Nanobody mutations against a Flavobacteriaceae 4'-phosphopantetheinyl transferase

A single phenylalanine stands out among the leucines and acidic residues of this largely helical site. It belongs to the target, a 4'-phosphopantetheinyl transferase family protein from Flavobacteriaceae, and the binder is a nanobody of 121 residues. All structures here, and all gains, losses and ties in binding, are computed rather than measured.

Target sequence: MPLYKTIKPNSYTSIFVWKIEESFDELLENTPLTERSENRLLSMKSELHQRGFLSVRHLLKAAGYNDFDLYYTDNGKPHLKDGNHISITHSFTFSALIISDIEVGIDIEKNREKIKIIQHKFVNFERGFIHEDDD

Starting nanobody: QVQLVETGGGLVQPGGSLRLSCAASGFDISKYRLGWARQVPGKGLEWVSYIIKNGYTLYQDSVKGRFTISRDNAKSTVYLQMNSLKPEDTAVYYCATISYDEETGDLTGSWGQGTQVTVSS

Computed backbone of the complex, before any changes:
């Protein structure tokens, strides 16, 4: 189940979660990539990393974006060209992104596949919808 | 026995073209992701291009628009068409299968012996 969950904590924030089950070939097919993204894929030495990277592009598509809507600051953080805020995270078997008109963050807790939402004005909370992926 | 043999290298002037061929034997190339890598003098080995099983391609930014990878599964052959060659393209070019170790996720593969490409006046 590629697109695993869509969560709307409020009217201006959306969270998309991808369960990474596809092969590299399946994820790459029909996925438009910038030259930067192609070069990054070729430099990766782990197919697990490659699949995680590509799954994020599928999450972008689910959110109504594509790889060309991203740009990166000098510290490597992704930003959306339309001015909405984005944060991206992934683990062994899941990737997630959060999009909001306010500054937000998201993190998948290592080895438990739990998602934490970090907002300037909100307390982080645990979402238990990925509870079966214990190591 | 799995073998990959590259041909088509040589000396060419800047702006010239070469077509590399990689003849595969002992396995069915249609089941593999394939690629070309190069060893540039004084640098490490780098991937130049991938072609996946269904024909989608990826290119390193330094060669995109100038190089074209292709495969002919019926002839068990992988090609690299290299146009608008530059002195910095001088390297030994290797063709390879690309697989991964399921336990580590690390990329692995079978490699040819390489063919020298020299771009020089």
């Amino acid at each position: 189940m590629p697109l695993y969950k869509t969560i709307k904590p409020n009217s201006y924030t959306s969270i998309f979660v991808w369960k990474i089950e596809e092969s590299f070939d399946e994820l790459l097919e029909n996925t438009p990539l910038t030259e930067r993204s192609e070069n990054r894929l070729l430099s990766m030495k782990s197919e697990l990393h490659q699949r995680g990277f590509l799954s994020v592009r599928h999450l972008l598509k689910a959110a109504g974006y594509n790889d060309f809507d991203l740009y990166y600051t000098d510290n490597g953080k992704p930003h959306l060209k339309d001015g909405n805020h984005i944060s991206i995270t992934h683990s062994f078997t899941f990737s997630a992104l959060i999009i909001s008109d306010i500054e937000v963050g998201i993190d998948i807790e290592k080895n438990r596949e739990k998602i934490k939402i970090i907002q300037h004005k909100f307390v982080n909370f645990e979402r238990g919808f990925i509870h079966e992926d214990d190591d | 026995q799995v073998q990959l043999v590259e041909t088509g290298g040589g000396l060419v002037q800047p702006g010239g073209s070469l077509r590399l061929s990689c003849a595969a034997s002992g396995f069915d190339i249609s089941k593999y992701r394939l690629g070309w890598a190069r060893q540039v003098p004084g640098k490490g080995l780098e991937w130049v291009s991938y072609i996946i099983k269904n024909g989608y391609t990826l290119y390193q930014d330094s060669v995109k628009g100038r190089f074209t990878i292709s495969r002919d599964n019926a002839k068990s052959t992988v090609y690299l068409q290299m146009n608008s060659l530059k002195p910095e393209d001088t390297a030994v070019y290797y063709c390879a299968t690309i697989s991964y170790d399921e336990e580590t996720g690390d990329l692995t593969g079978s490699w040819g012996q390489g063919t020298q490409v020299t771009v020089s006046s």

Residues are numbered sequentially along each chain, without an antibody numbering scheme. Every mutation is in the binder, and each candidate is compared with the parent sequence, the best design up to that point.

If the D106R candidate were made, would it lose grip on the target? Yes, its grip is predicted to loosen. In the binder's CDR3, D106 only grazes target K45, and with arginine there the nanobody cannot be placed reliably. Replacing a negative charge with a positive one beside a lysine may cause repulsion. The parent sequence keeps D106.

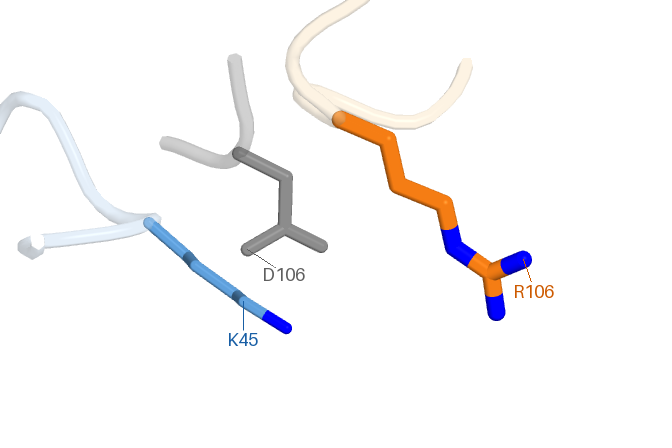
D106R is laid onto the earlier design's pose near target K45, with the old side chain in gray, the new one in orange and the target residue in blue. Only one of the repeated predictions is pictured each time, with dashes for its possible hydrogen bonds; the text follows the consensus of the predictions, so the two can differ.

What does Y59H do to binding? It is predicted to impair it. Binder Y59, in CDR2, hydrogen bonds to target E38 through its backbone, while the histidine candidate has no dependable binding position. Histidine offers the same backbone atoms, so that contact does not explain the loss. Tyrosine stays.

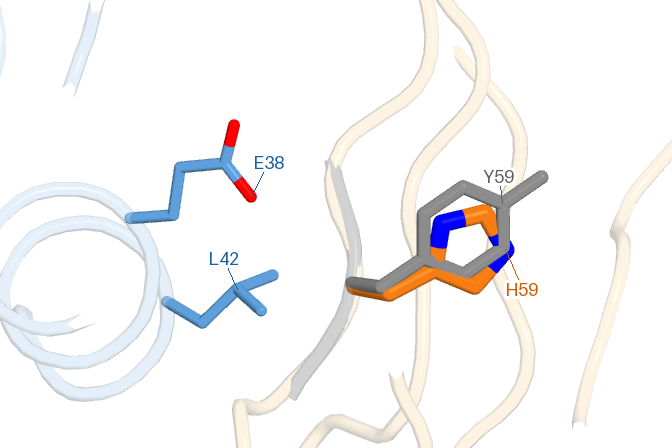
Y59H is shown with target E38 and L42.

Is N54S good or bad for binding? Good, according to the prediction. Asparagine at this CDR2 position hydrogen bonds to target E29, and so does serine. The shorter side chain may present its hydroxyl to the carboxylate more comfortably, though the contacts reveal no difference. N54S joins the parent sequence.

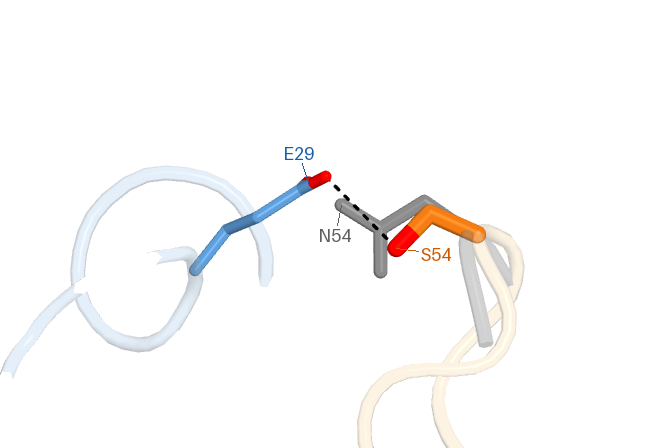
N54S is shown with target E29.

How does G105A compare with the parent sequence in affinity? It is predicted to fall far short. The backbone of binder G105, in CDR3, hydrogen bonds to target S46 and to the backbone of target E47. With alanine, no trustworthy complex emerges. The mutation may disturb how the loop meets the target, but the contacts leave it unclear why one methyl group costs so much. Glycine is retained.

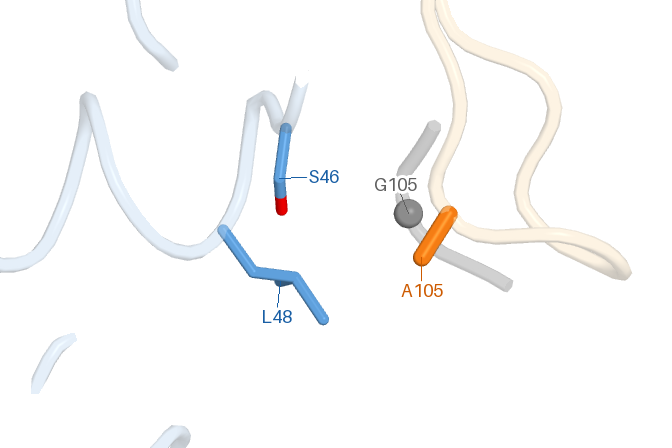
G105A is shown with target S46 and L48.

Is L58N worth considering? Probably not, as binding is predicted to fall sharply. Binder L58, in CDR2, rests against target L28 and E38, whereas the asparagine candidate finds no convincing fit. A polar amide is probably a poor substitute for a hydrocarbon side chain next to a leucine, which offers little to replace the water an amide gives up. The mutation is dropped.

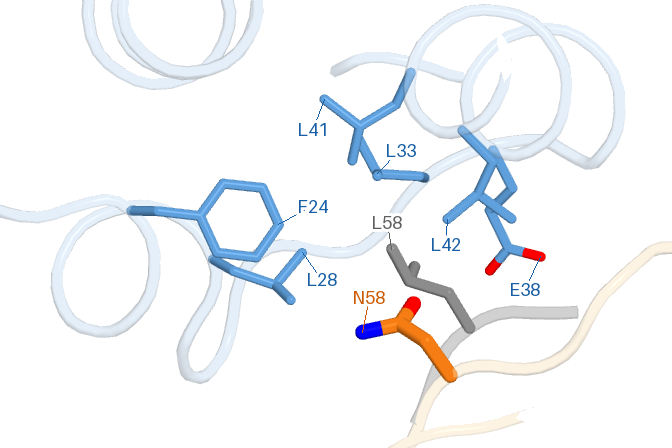
L58N is shown among target F24, L28, L33, E38, L41 and L42.

Is G105L worth synthesizing if the goal is tighter binding? Probably not, since predicted binding is about the same. Leucine preserves the CDR3 backbone bond to target E47, loses the one to S46 and reaches target L48 and F92. Binder Y56 also gains contact with target N30. The new nonpolar packing may offset the cost of giving up glycine, which alanine could be too short to do. The parent sequence is unchanged.

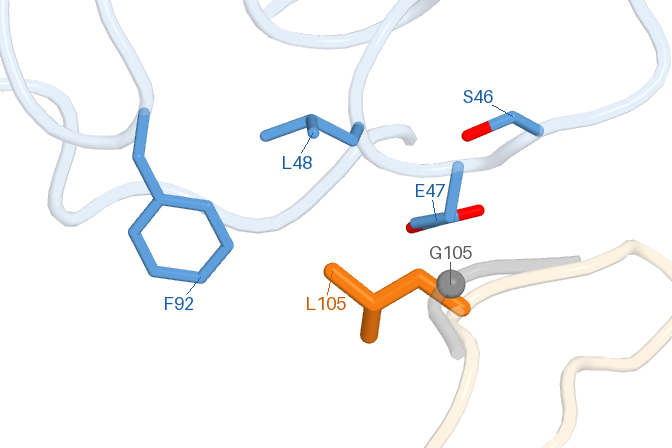
G105L is shown with target S46, E47, L48 and F92.

Would the nanobody lose grip with Y56R? No, its grip is expected to tighten. In the parent sequence, this CDR2 tyrosine leans on target L28. Arginine keeps that contact and adds hydrogen bonds to the backbone of target L28, E29 and T31, although binder D61 loses a hydrogen bond to target N39. Arginine's long side chain can donate to several carbonyls where a helix gives way to a loop, which plausibly explains the gain. Y56R is carried forward alongside N54S.

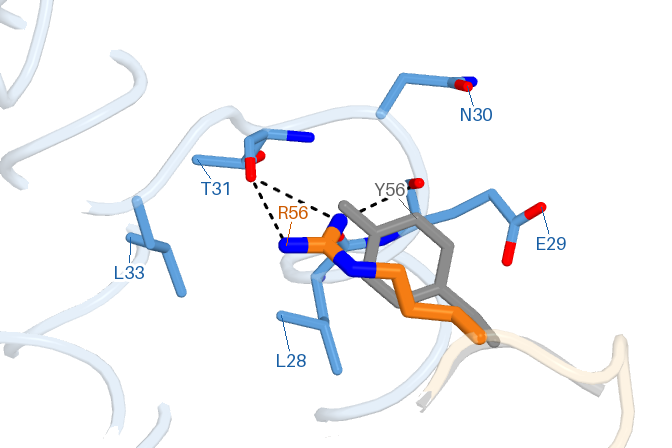
Y56R is shown with target L28, E29, N30, T31 and L33.

What effect does T104S have on binding? It weakens predicted binding. Threonine and serine at this CDR3 position both merely brush target L48, so the contacts give no clear reason. Threonine's branched side chain may help shape the loop, and it stays.

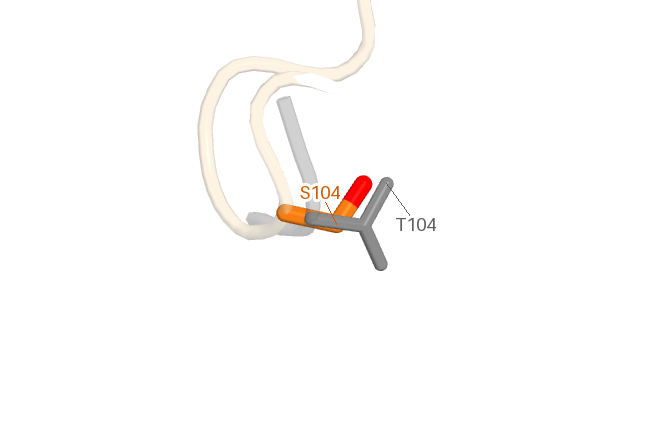
T104S is shown with no target residue close enough to be drawn.

Does Y50L help or hurt? It hurts predicted binding badly. Binder Y50, in CDR2, lies against both F24 and L42 of the target, but leucine reaches only L42. Binder R33 gains a salt bridge to target D25, while binder L107 loses its backbone bond to target K45 and its packing against K45 and E47. The aromatic ring may therefore help seat the nanobody so that CDR3 can engage. Y50 is kept.

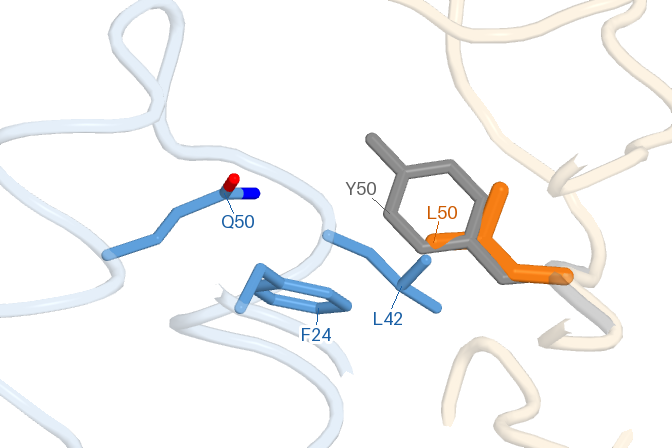
Y50L is shown with target F24, L42 and Q50.

How does the affinity of L107V stand against that of the parent sequence? It is computed to be much lower. Binder L107, in CDR3, forms a backbone-to-backbone hydrogen bond with target K45 and nestles against K45 and E47. The valine candidate's placement is uncertain. Valine is shorter and branches closer to the main chain, so it may be unable to combine the bond with the packing. Leucine remains.

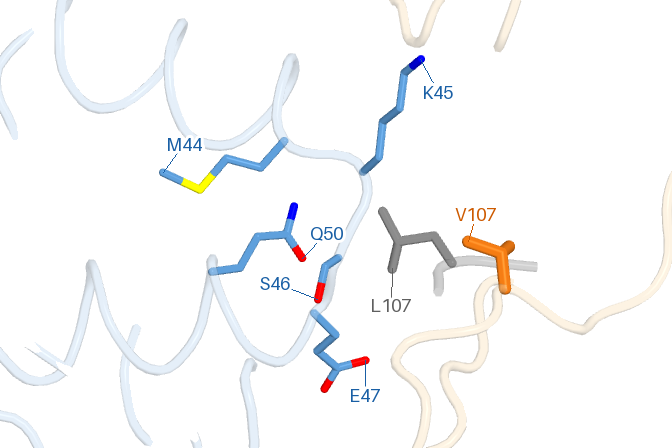
L107V is shown with target M44, K45, S46, E47 and Q50.

Would G105M be worthwhile? Probably not, because binding is predicted to drop. Methionine touches target L48, but the backbone bond from this CDR3 position to target E47 disappears. Leucine keeps that bond and roughly ties with glycine, which suggests that backbone pairing matters more here than size alone. The parent sequence keeps glycine.

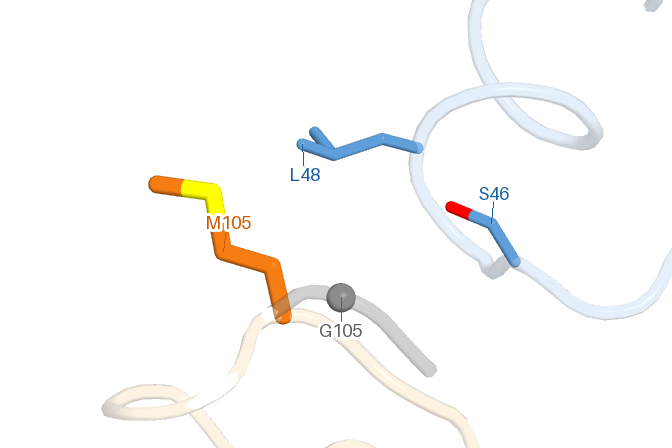
G105M is shown with target S46 and L48.

For tighter binding, is a candidate with both L58I and Y100F worth making? Likely yes, as it is predicted to bind better. In CDR2, isoleucine retains leucine's contacts with target L28 and E38 and also meets L41 and L42. In CDR3, phenylalanine sits against target E47 as tyrosine does, without the hydroxyl. A fuller fit against the target's leucines is a plausible reason, but neither mutation is tested alone, so neither can take the credit. Both enter the parent sequence.

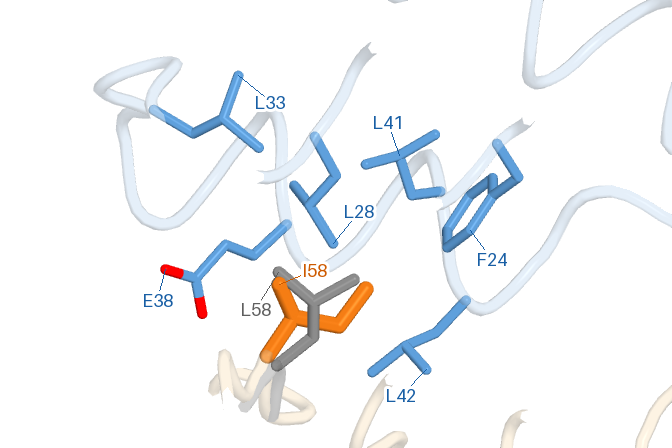
L58I is shown among target F24, L28, L33, E38, L41 and L42.

If Y50L were made in this updated parent sequence, would it lose grip? Yes, the modelled grip loosens greatly. This time the CDR2 leucine touches both F24 and L42 of the target, as tyrosine does. Binder R33 trades its hydrogen bond to target Q50 for a salt bridge to target D25, and binder I52 and S54 gain packing against target E29. Binder L107 again loses its backbone bond to target K45. That recurring loss suggests that the tyrosine supports the interface beyond its own contacts, and it stays.

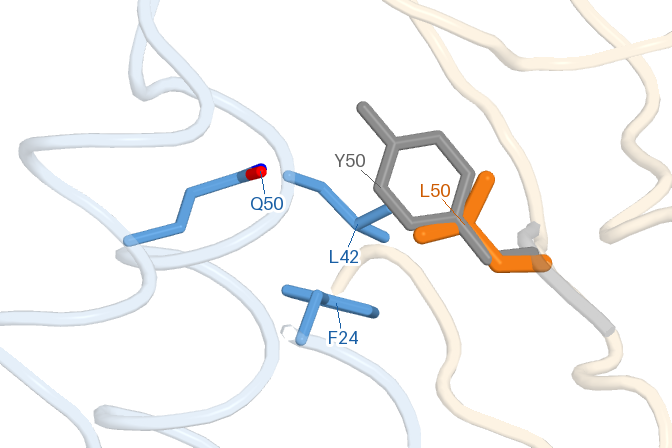
Y50L in the updated parent sequence is shown with target F24, L42 and Q50.

What happens to binding with K53Y? It is predicted to suffer severely. Binder K53, in CDR2, hydrogen bonds through its backbone to target D25, and the tyrosine candidate yields no reliable arrangement. Lysine's positive charge may suit the acidic stretch around target D25 and E26 better than a bulky neutral ring. The mutation is not adopted.

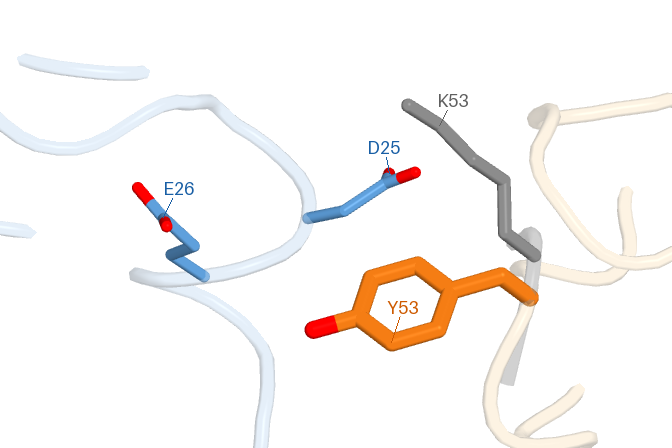
K53Y is shown with target D25 and E26.

Are T104L and L107Y together good or bad for binding? Very bad, by prediction. Within CDR3, position 104 goes from a glancing touch on target L48 to no lasting contact. Tyrosine at 107 still lies against target E47 and makes hydrogen bonds to its backbone and to target Q50, but it lacks leucine's backbone bond to K45 and its packing against K45 and Q50.

Elsewhere, binder R33 gains a salt bridge to target D25, and binder I52 and S54 settle against target E29. However, hydrogen bonds are lost from binder R33, S54 and G105 to target Q50, E29 and E47, respectively. The broken backbone pairing of CDR3 probably outweighs the additions, although the effects of the two mutations cannot be separated. Neither is kept.

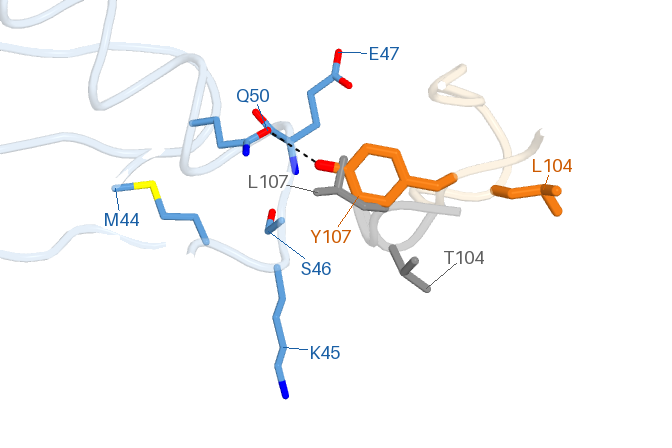
L107Y and T104L are shown with target M44, K45, S46, E47 and Q50.

The best design overall carries N54S, Y56R, L58I and Y100F. It is predicted to bind far better than the starting nanobody, and its interface is modelled with confidence.

Final sequence: QVQLVETGGGLVQPGGSLRLSCAASGFDISKYRLGWARQVPGKGLEWVSYIIKSGRTIYQDSVKGRFTISRDNAKSTVYLQMNSLKPEDTAVYYCATISFDEETGDLTGSWGQGTQVTVSS

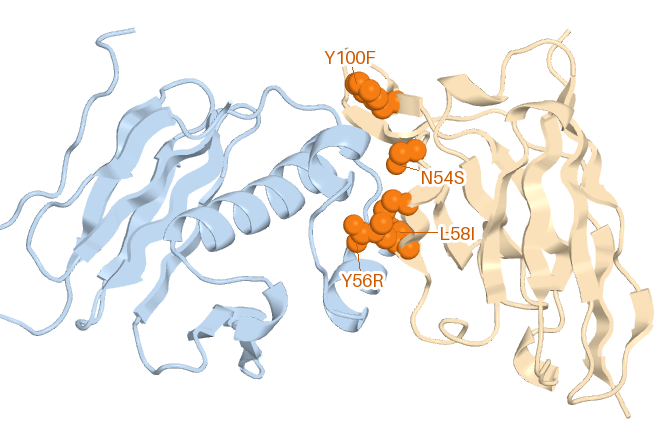
The whole final complex is shown with the target in pale blue, the binder in pale orange and the side chains that differ from the start as orange spheres.

Against this target, the predictions favor a binder that covers the nonpolar patch of target F24, L28, L41 and L42 with tyrosine at 50 and aliphatic side chains at 52 and 58. Around that patch, they favor serine at 54 for target E29, arginine at 56 for the nearby target backbone, lysine at 53 and tyrosine at 59. Binder R33 and K64 supply salt bridges to target E47 and E38, although these two positions, like 52, are never varied.

In CDR3, the predictions favor backbone pairing with target K45 and E47, supplied by leucine at 107 and glycine at 105, where leucine is also tolerated. An aromatic ring at 100 rests against target E47, and binder T104 and D106 are preferred to the replacements tried despite their scant contact. The changes to avoid, as modelled, are leucine at 50, a polar amide at 58, tyrosine at 53, a positive charge at 106, and mutations at 105 or 107 that disrupt the backbone pairing.